Student: A lone tryptophan sits in the binding site of this bacterial nitroreductase, among arginine-bearing loops and a helix with a nonpolar face.

The target is: MMDAYTAVVSKRDRRTFRAEPVPREALSRILNAGRMAGSAKNRQPCRFVVVDDQAMKAKLAGYGDFSRWIADAAVNVVIVVPQDARDLDAGRAAQNMMIVANAAGLASCPVTLQRGDEAMALLGIPAGNRIAITVALGFPAAEGSAVAKEVADIQAMVAGPRIPLDGYVHRGGWQAGTQDR

The starting 64-residue minibinder is: SPYEEIVSKLEENAAVIFQDPDNIITLVLWYVGDKGKMSEDVQQRFINVFEADPRAKAEYEKNQ

The predicted pose of the binder on its target:
Amino acid sequence: MMDAYTAVVSKRDRRTFRAEPVPREALSRILNAGRMAGSAKNRQPCRFVVVDDQAMKAKLAGYGDFSRWIADAAVNVVIVVPQDARDLDAGRAAQNMMIVANAAGLASCPVTLQRGDEAMALLGIPAGNRIAITVALGFPAAEGSAVAKEVADIQAMVAGPRIPLDGYVHRGGWQAGTQDR
Amino acid sequence: SPYEEIVSKLEENAAVIFQDPDNIITLVLWYVGDKGKMSEDVQQRFINVFEADPRAKAEYEKNQ
């Protein structure tokens, strides 16, 4: 069992998947991890629409500007909140799902569906709600290994590096002149 | 420009980089999101790189 710290810090977004379905028990644990995310006043605003039908995944994939790849995920979990809810509660649920998936050897990546109203109509989601985020899940298409330097260099140039911890942390107040990306 | 440096490295290393299909998707989506900040010449260099690899070409075309 991967420990919690390792599961968090080793999680990387992956957008390519094997065709193999996610085992029912693994998916149940992932969804329950999302359910257990805390929320303001315990309002529990998140609801999950689980999309694993091939025809439905293909349609859903057309509703984001950057979402074509979710058609090939084993399952897409659409996280729905009331229209007036803040994204924080959905973000907590999504991250819990992705960390538990990583600990189980599954790949995942979040995606925005910019045409959310069309996605809601497709899925029968009633008015008064919105899609906060979608999480694609599946077994990774390639197992991780050491990346060639050339690959790592271009990934860093494209995504930017993770800035050091001291660039995130301000103590006692904001520290002027210490910000570095 | 940072885009010129990126495309130069991609031109030299596409065969290695595109072996992992996750890199193909990542780079195509990044390109689509950022291309408006690039000169037309740099845009065309990225397109040429994608079109030279069958899997990258297919992915690029899906996102047009």

How do they meet?

Tutor: The binder's first helix lies against that nonpolar face, while its second also reaches the loops and the tryptophan. All structures and outcomes here are computed predictions, not laboratory measurements. Each round makes one substitution in the parent, the best design so far.

Student: Is threonine 26 to aspartate an improvement over the parent?

Tutor: No, it's a predicted step backward. Thr26, on the binder's second helix, hydrogen-bonds to the target's Arg15. Aspartate might seem a natural partner for arginine, yet the variant has no reliable placement, so fit may matter more here than opposite charge.

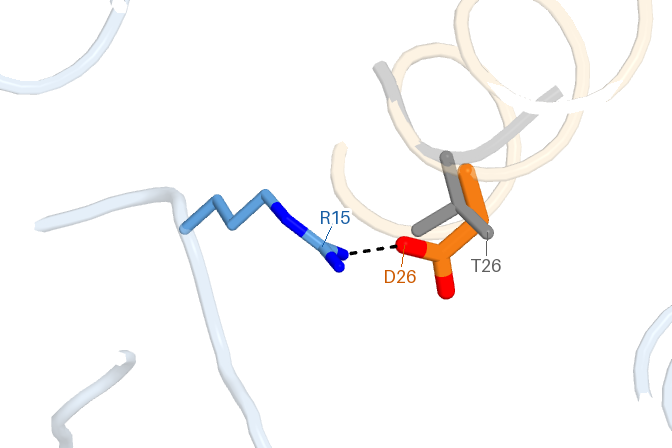
Threonine 26 to aspartate is shown with the old side chain in gray, the new one in orange and the target's Arg15 in blue. The close-ups each come from a single predicted structure, whose polar contacts are dashed; only those that persist from model to model count as bonds in the text.

Student: What would you expect from aspartate 22 to tryptophan?

Tutor: Expect weaker binding, likely. Near the start of the second helix, Asp22 forms a salt bridge with the target's Arg14 and hydrogen-bonds to Thr16 and the backbone of Arg15 and Thr16. A bulky, neutral ring cannot mimic that carboxylate, which may be why the variant docks uncertainly.

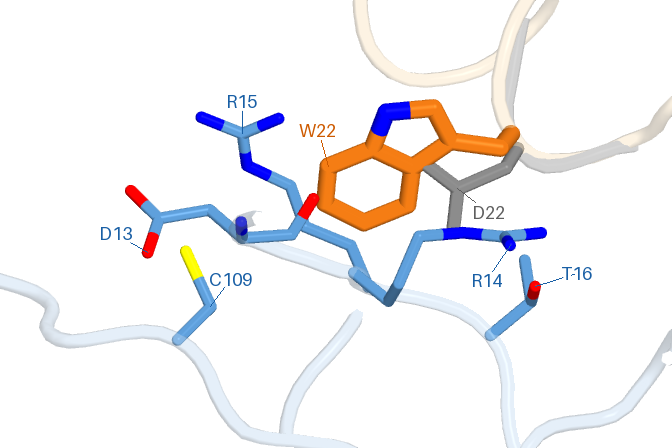
Aspartate 22 to tryptophan is overlaid on the parent's pose beside the target's Arg14, Arg15 and Thr16.

Student: If we change isoleucine 25 to glutamate, does the binder hold on any differently?

Tutor: Yes, it's predicted to lose hold. Ile25, on the second helix, nestles against the target's Arg15, Thr16 and Trp69. With glutamate, no convincing complex emerges, probably because burying a charge there is costly even beside an arginine.

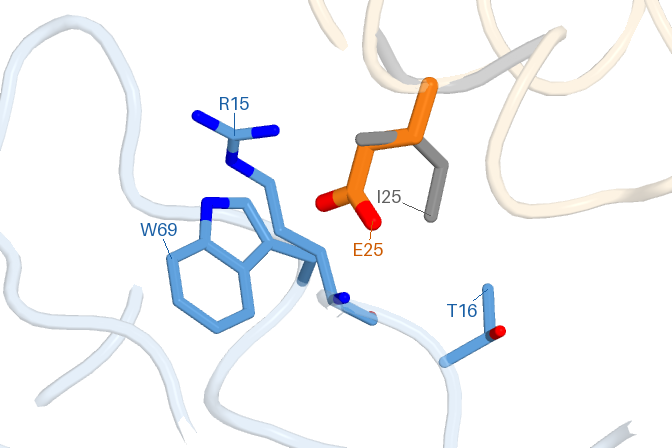
Isoleucine 25 to glutamate is overlaid on the parent's pose beside the target's Arg15, Thr16 and Trp69.

Student: Would you expect isoleucine 25 to asparagine to help the binder engage?

Tutor: No, it's expected to hinder engagement. Asparagine is uncharged, yet the binder's position is again uncertain. That suggests the patch by the target's Trp69 prefers a nonpolar side chain, and avoiding charge isn't enough.

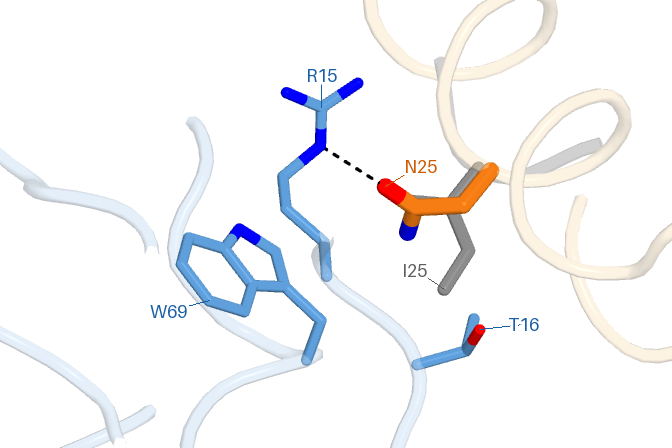
Isoleucine 25 to asparagine appears with the target's Arg15, Thr16 and Trp69.

Student: Does leucine 10 to serine improve on the parent?

Tutor: No, the prediction is worse. Leu10, on the first helix, rests against the target's Ile154. Small, polar serine probably gives up that hydrophobic contact, and the variant finds no settled position.

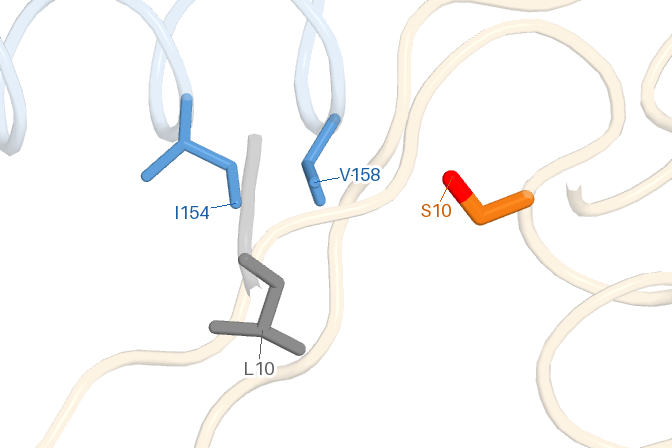
Leucine 10 to serine is overlaid on the parent's pose near the target's Ile154 and Val158.

Student: What should I expect from valine 32 to proline?

Tutor: Expect weaker binding. Val32, late in the second helix, touches the target's Phe66, whereas the variant cannot be placed with confidence. Proline lacks the backbone hydrogen used in helical bonding, so it may distort this stretch.

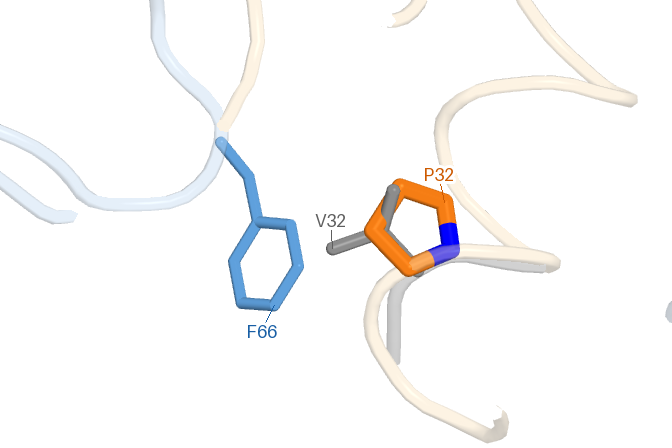
Valine 32 to proline is overlaid on the parent's pose near the target's Phe66.

Student: Does changing leucine 10 to lysine alter the binder's hold?

Tutor: Yes, the modelled hold weakens, with no dependable docking. Lysine has the length serine lacks, but brings a charge toward the target's Ile154. Both substitutions suggest that leucine's nonpolar character matters.

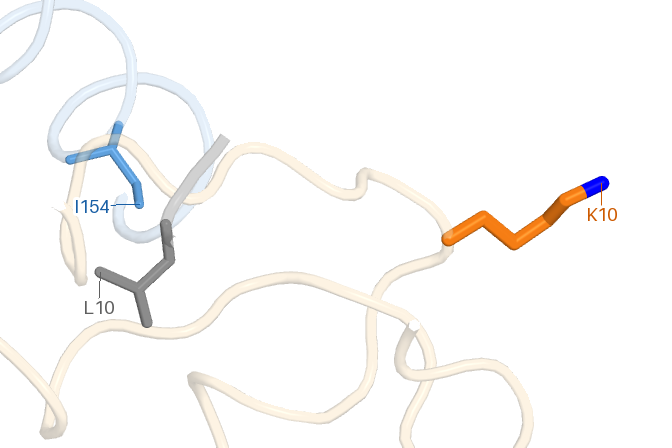
Leucine 10 to lysine is overlaid on the parent's pose beside the target's Ile154.

Student: Would asparagine 63 to methionine help engagement?

Tutor: No, it's predicted to hinder it. Asn63, on the fourth helix, only grazes the target's Arg68, yet with methionine the whole placement becomes uncertain. So slight a contact doesn't explain the loss. The starting design is still the parent.

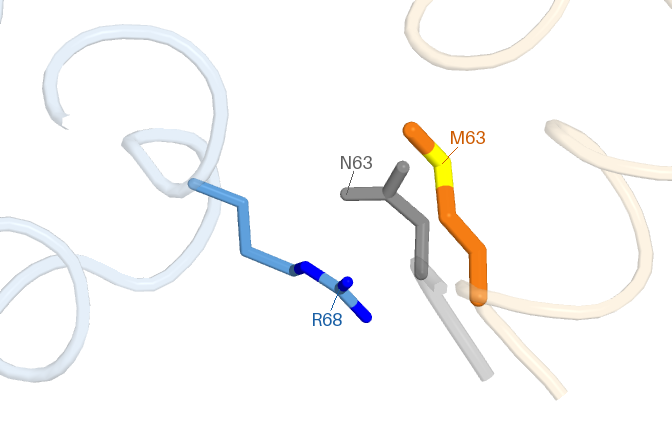
Asparagine 63 to methionine appears with the target's Arg68.

Student: Is asparagine 63 to tyrosine an improvement?

Tutor: Yes, a large predicted improvement. Where asparagine hardly reaches the target, Tyr63 lies against its Phe66 and Arg68 and hydrogen-bonds to the Arg68 backbone. The binder's Leu29 and Lys62 also gain contacts with the target's Arg15 and Arg68, respectively. An aromatic ring with a hydroxyl offers packing and hydrogen bonding together, which may explain the contrast with methionine. This variant becomes the parent.

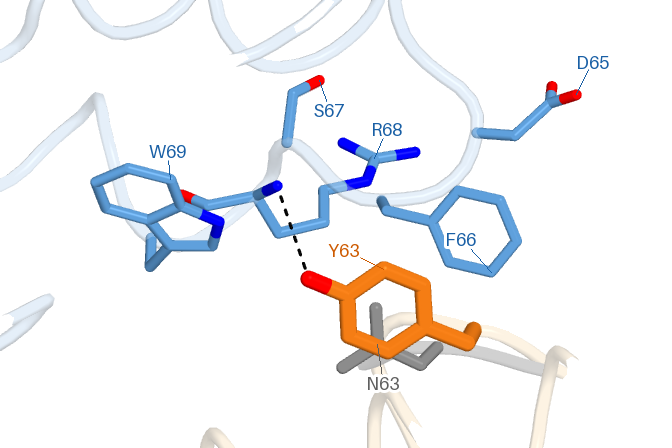
Asparagine 63 to tyrosine appears with the target's Asp65, Phe66, Ser67, Arg68 and Trp69.

Student: What would you expect from threonine 26 to tyrosine?

Tutor: Expect much weaker binding. The compact Thr26 hydrogen-bonds to the target's Arg15, while the variant has no clear bound arrangement. Tyrosine keeps a hydroxyl, but its ring probably carries it too far out and crowds the interface.

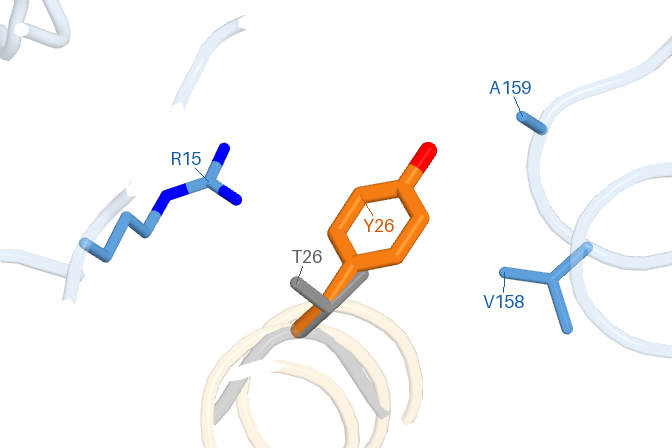
Threonine 26 to tyrosine is overlaid on the parent's pose near the target's Arg15, Val158 and Ala159.

Student: With lysine 9 to valine, does the binder hold on differently?

Tutor: Not really; the prediction is about the same. Either side chain at this first-helix position meets the target's Met157, suggesting that the charge is dispensable. The binder's Asn13, Val16 and Ile17 gain contacts along the target's helix, without a clear benefit, so the parent keeps Lys9.

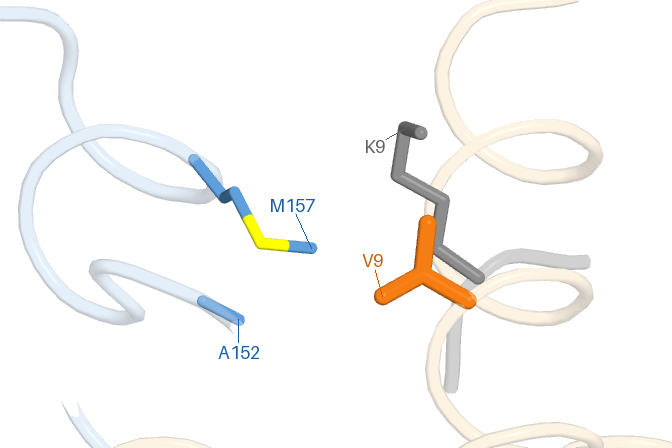
Lysine 9 to valine appears with the target's Ala152 and Met157.

Student: Would you expect leucine 29 to phenylalanine to help?

Tutor: No, it's expected to hinder engagement severely. Leu29, on the second helix, fits against the target's Arg15 and Phe66. Phenylalanine is also hydrophobic, but yields no trustworthy complex, perhaps because its rigid ring needs more room.

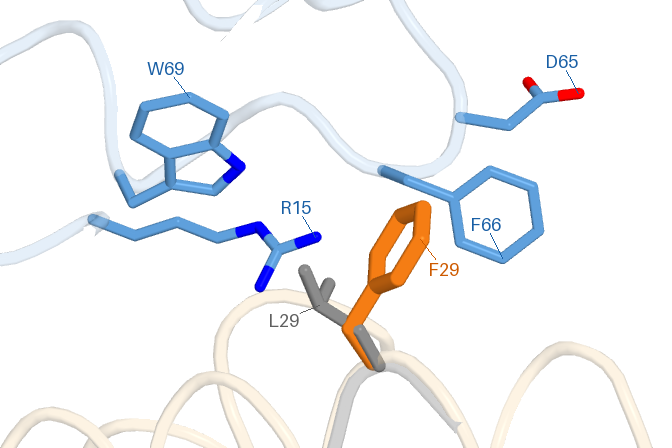
Leucine 29 to phenylalanine is overlaid on the parent's pose among the target's Arg15, Asp65, Phe66 and Trp69.

Student: Is leucine 29 to isoleucine better than the parent?

Tutor: No, it's predicted to be on par. Isoleucine has leucine's size and keeps the contacts with the target's Arg15 and Phe66, consistent with a size limit here. Added contacts from the binder's Asn13 and Val16 bring no clear advantage, and Leu29 stays.

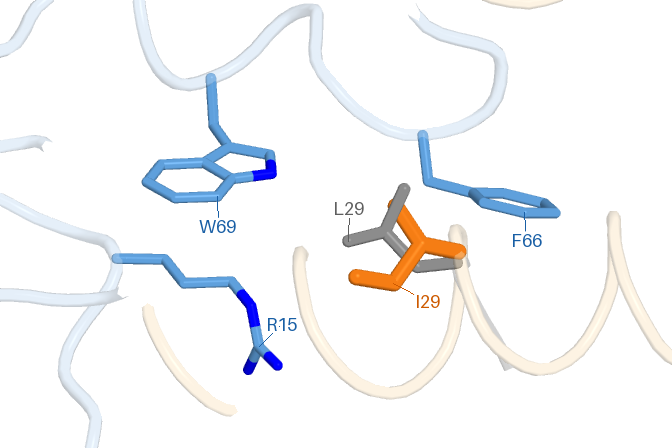
Leucine 29 to isoleucine appears with the target's Arg15, Phe66 and Trp69.

Student: What should I expect from glycine 33 to glutamine?

Tutor: Expect weaker binding, likely. Gly33, on the second helix, just brushes the target's Phe66, and glutamine makes fuller contact with it. The contacts don't explain the decline, but they show that touching more of the target needn't help.

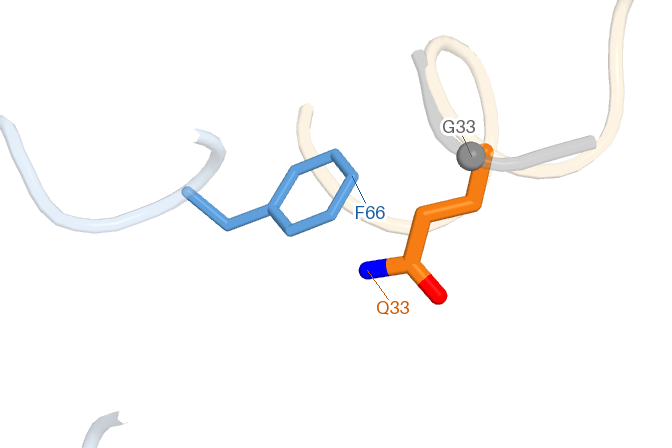
Glycine 33 to glutamine appears with the target's Phe66.

Student: If we change isoleucine 25 to valine, is the hold any different?

Tutor: Yes, it's predicted to hold on better. Valine keeps the contacts with the target's Arg15, Thr16 and Trp69, and the binder's Lys62 gains a salt bridge to the target's Asp72. Unlike glutamate and asparagine, valine stays nonpolar, and having one carbon fewer than isoleucine may let the binder seat more comfortably. Val25 joins Tyr63 in the parent.

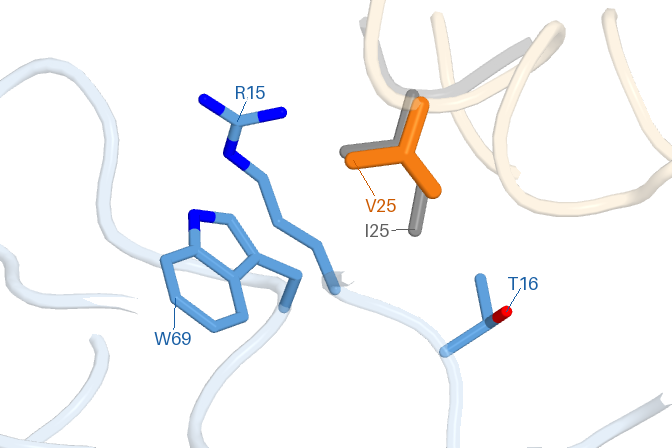
Isoleucine 25 to valine appears with the target's Arg15, Thr16 and Trp69.

Student: Would valine 16 to tryptophan help the binder engage?

Tutor: No, predicted engagement is far poorer. In this round's parent, Val16 on the first helix tucks against the target's Val147, Ala148 and Val151. Tryptophan leaves the docking unresolved, probably because it is too large to fit between the helices.

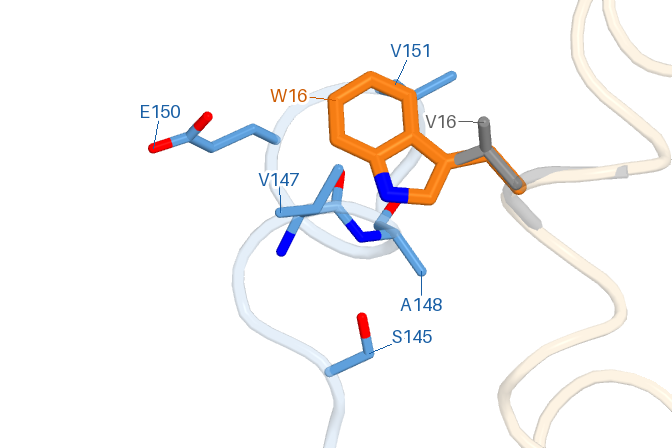
Valine 16 to tryptophan is overlaid on the parent's pose near the target's Val147, Ala148 and Val151.

Student: Is proline 21 to aspartate an improvement?

Tutor: No, it's a large predicted step backward. Pro21 begins the second helix and leans on the target's Thr16 and Ala142. The variant has no reliable placement, perhaps because aspartate loses both the ring's nonpolar surface and its backbone rigidity.

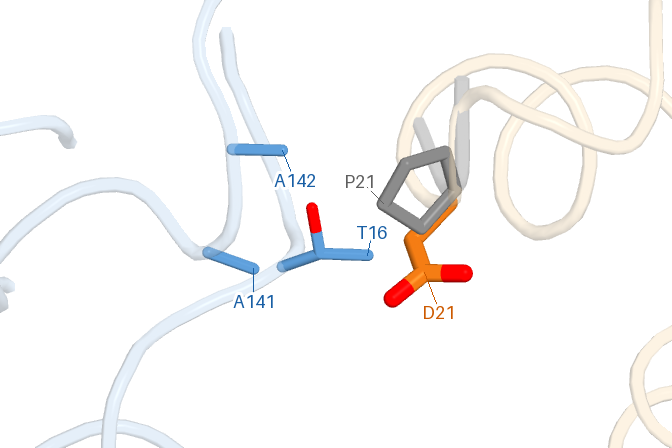
Proline 21 to aspartate is overlaid on the parent's pose near the target's Thr16, Ala141 and Ala142.

Student: Which design comes out best overall?

Tutor: The one combining asparagine 63 to tyrosine with isoleucine 25 to valine. It is predicted to bind far better than the start, and its interface is modelled with confidence.

Its sequence is: SPYEEIVSKLEENAAVIFQDPDNIVTLVLWYVGDKGKMSEDVQQRFINVFEADPRAKAEYEKYQ

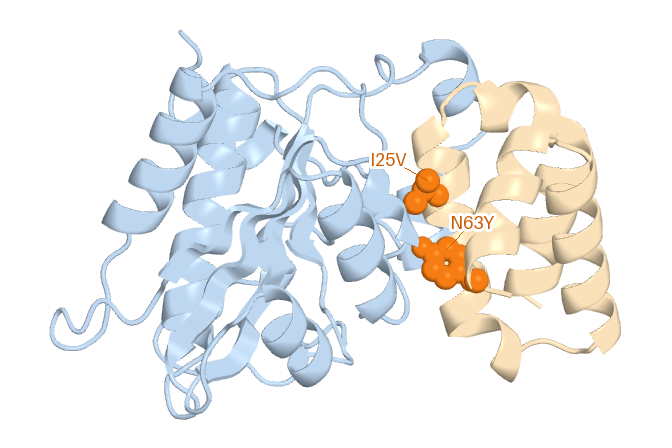
The final complex shows the target in pale blue and the binder in pale orange, with the binder's Val25 and Tyr63 as orange spheres.

Student: So what does this target want from a binder?

Tutor: The predictions favor a closely fitted second helix against the target's loop from Arg14 to Thr16. The binder's Asp22 and Thr26 supply hydrogen bonds, with rigid Pro21 alongside. Near the target's Trp69 and Phe66, they favor modest aliphatic side chains on the binder: valine at 25, leucine or isoleucine at 29, and valine at 32.

On the fourth helix, they favor tyrosine at 63 to meet the target's Phe66 and Arg68, while neighbouring Lys62 pairs with the target's Asp72. Along the target's helix from Val147 to Val158, the binder offers mostly nonpolar residues, including Ile6, Val16, Ile17, Leu27 and Trp30, though of these only Val16 is varied. Binder position 9 accepts lysine or valine. Position 10 prefers leucine to serine or lysine in the starting design, although it lies outside the final modelled interface.

The predictions argue against large rings at binder positions 16, 22, 26 and 29, polar side chains at 10 and 25, aspartate at 21 or 26, proline at 32, glutamine at 33 and methionine at 63. Despite the site's arginines, they favor close fit over added negative charge.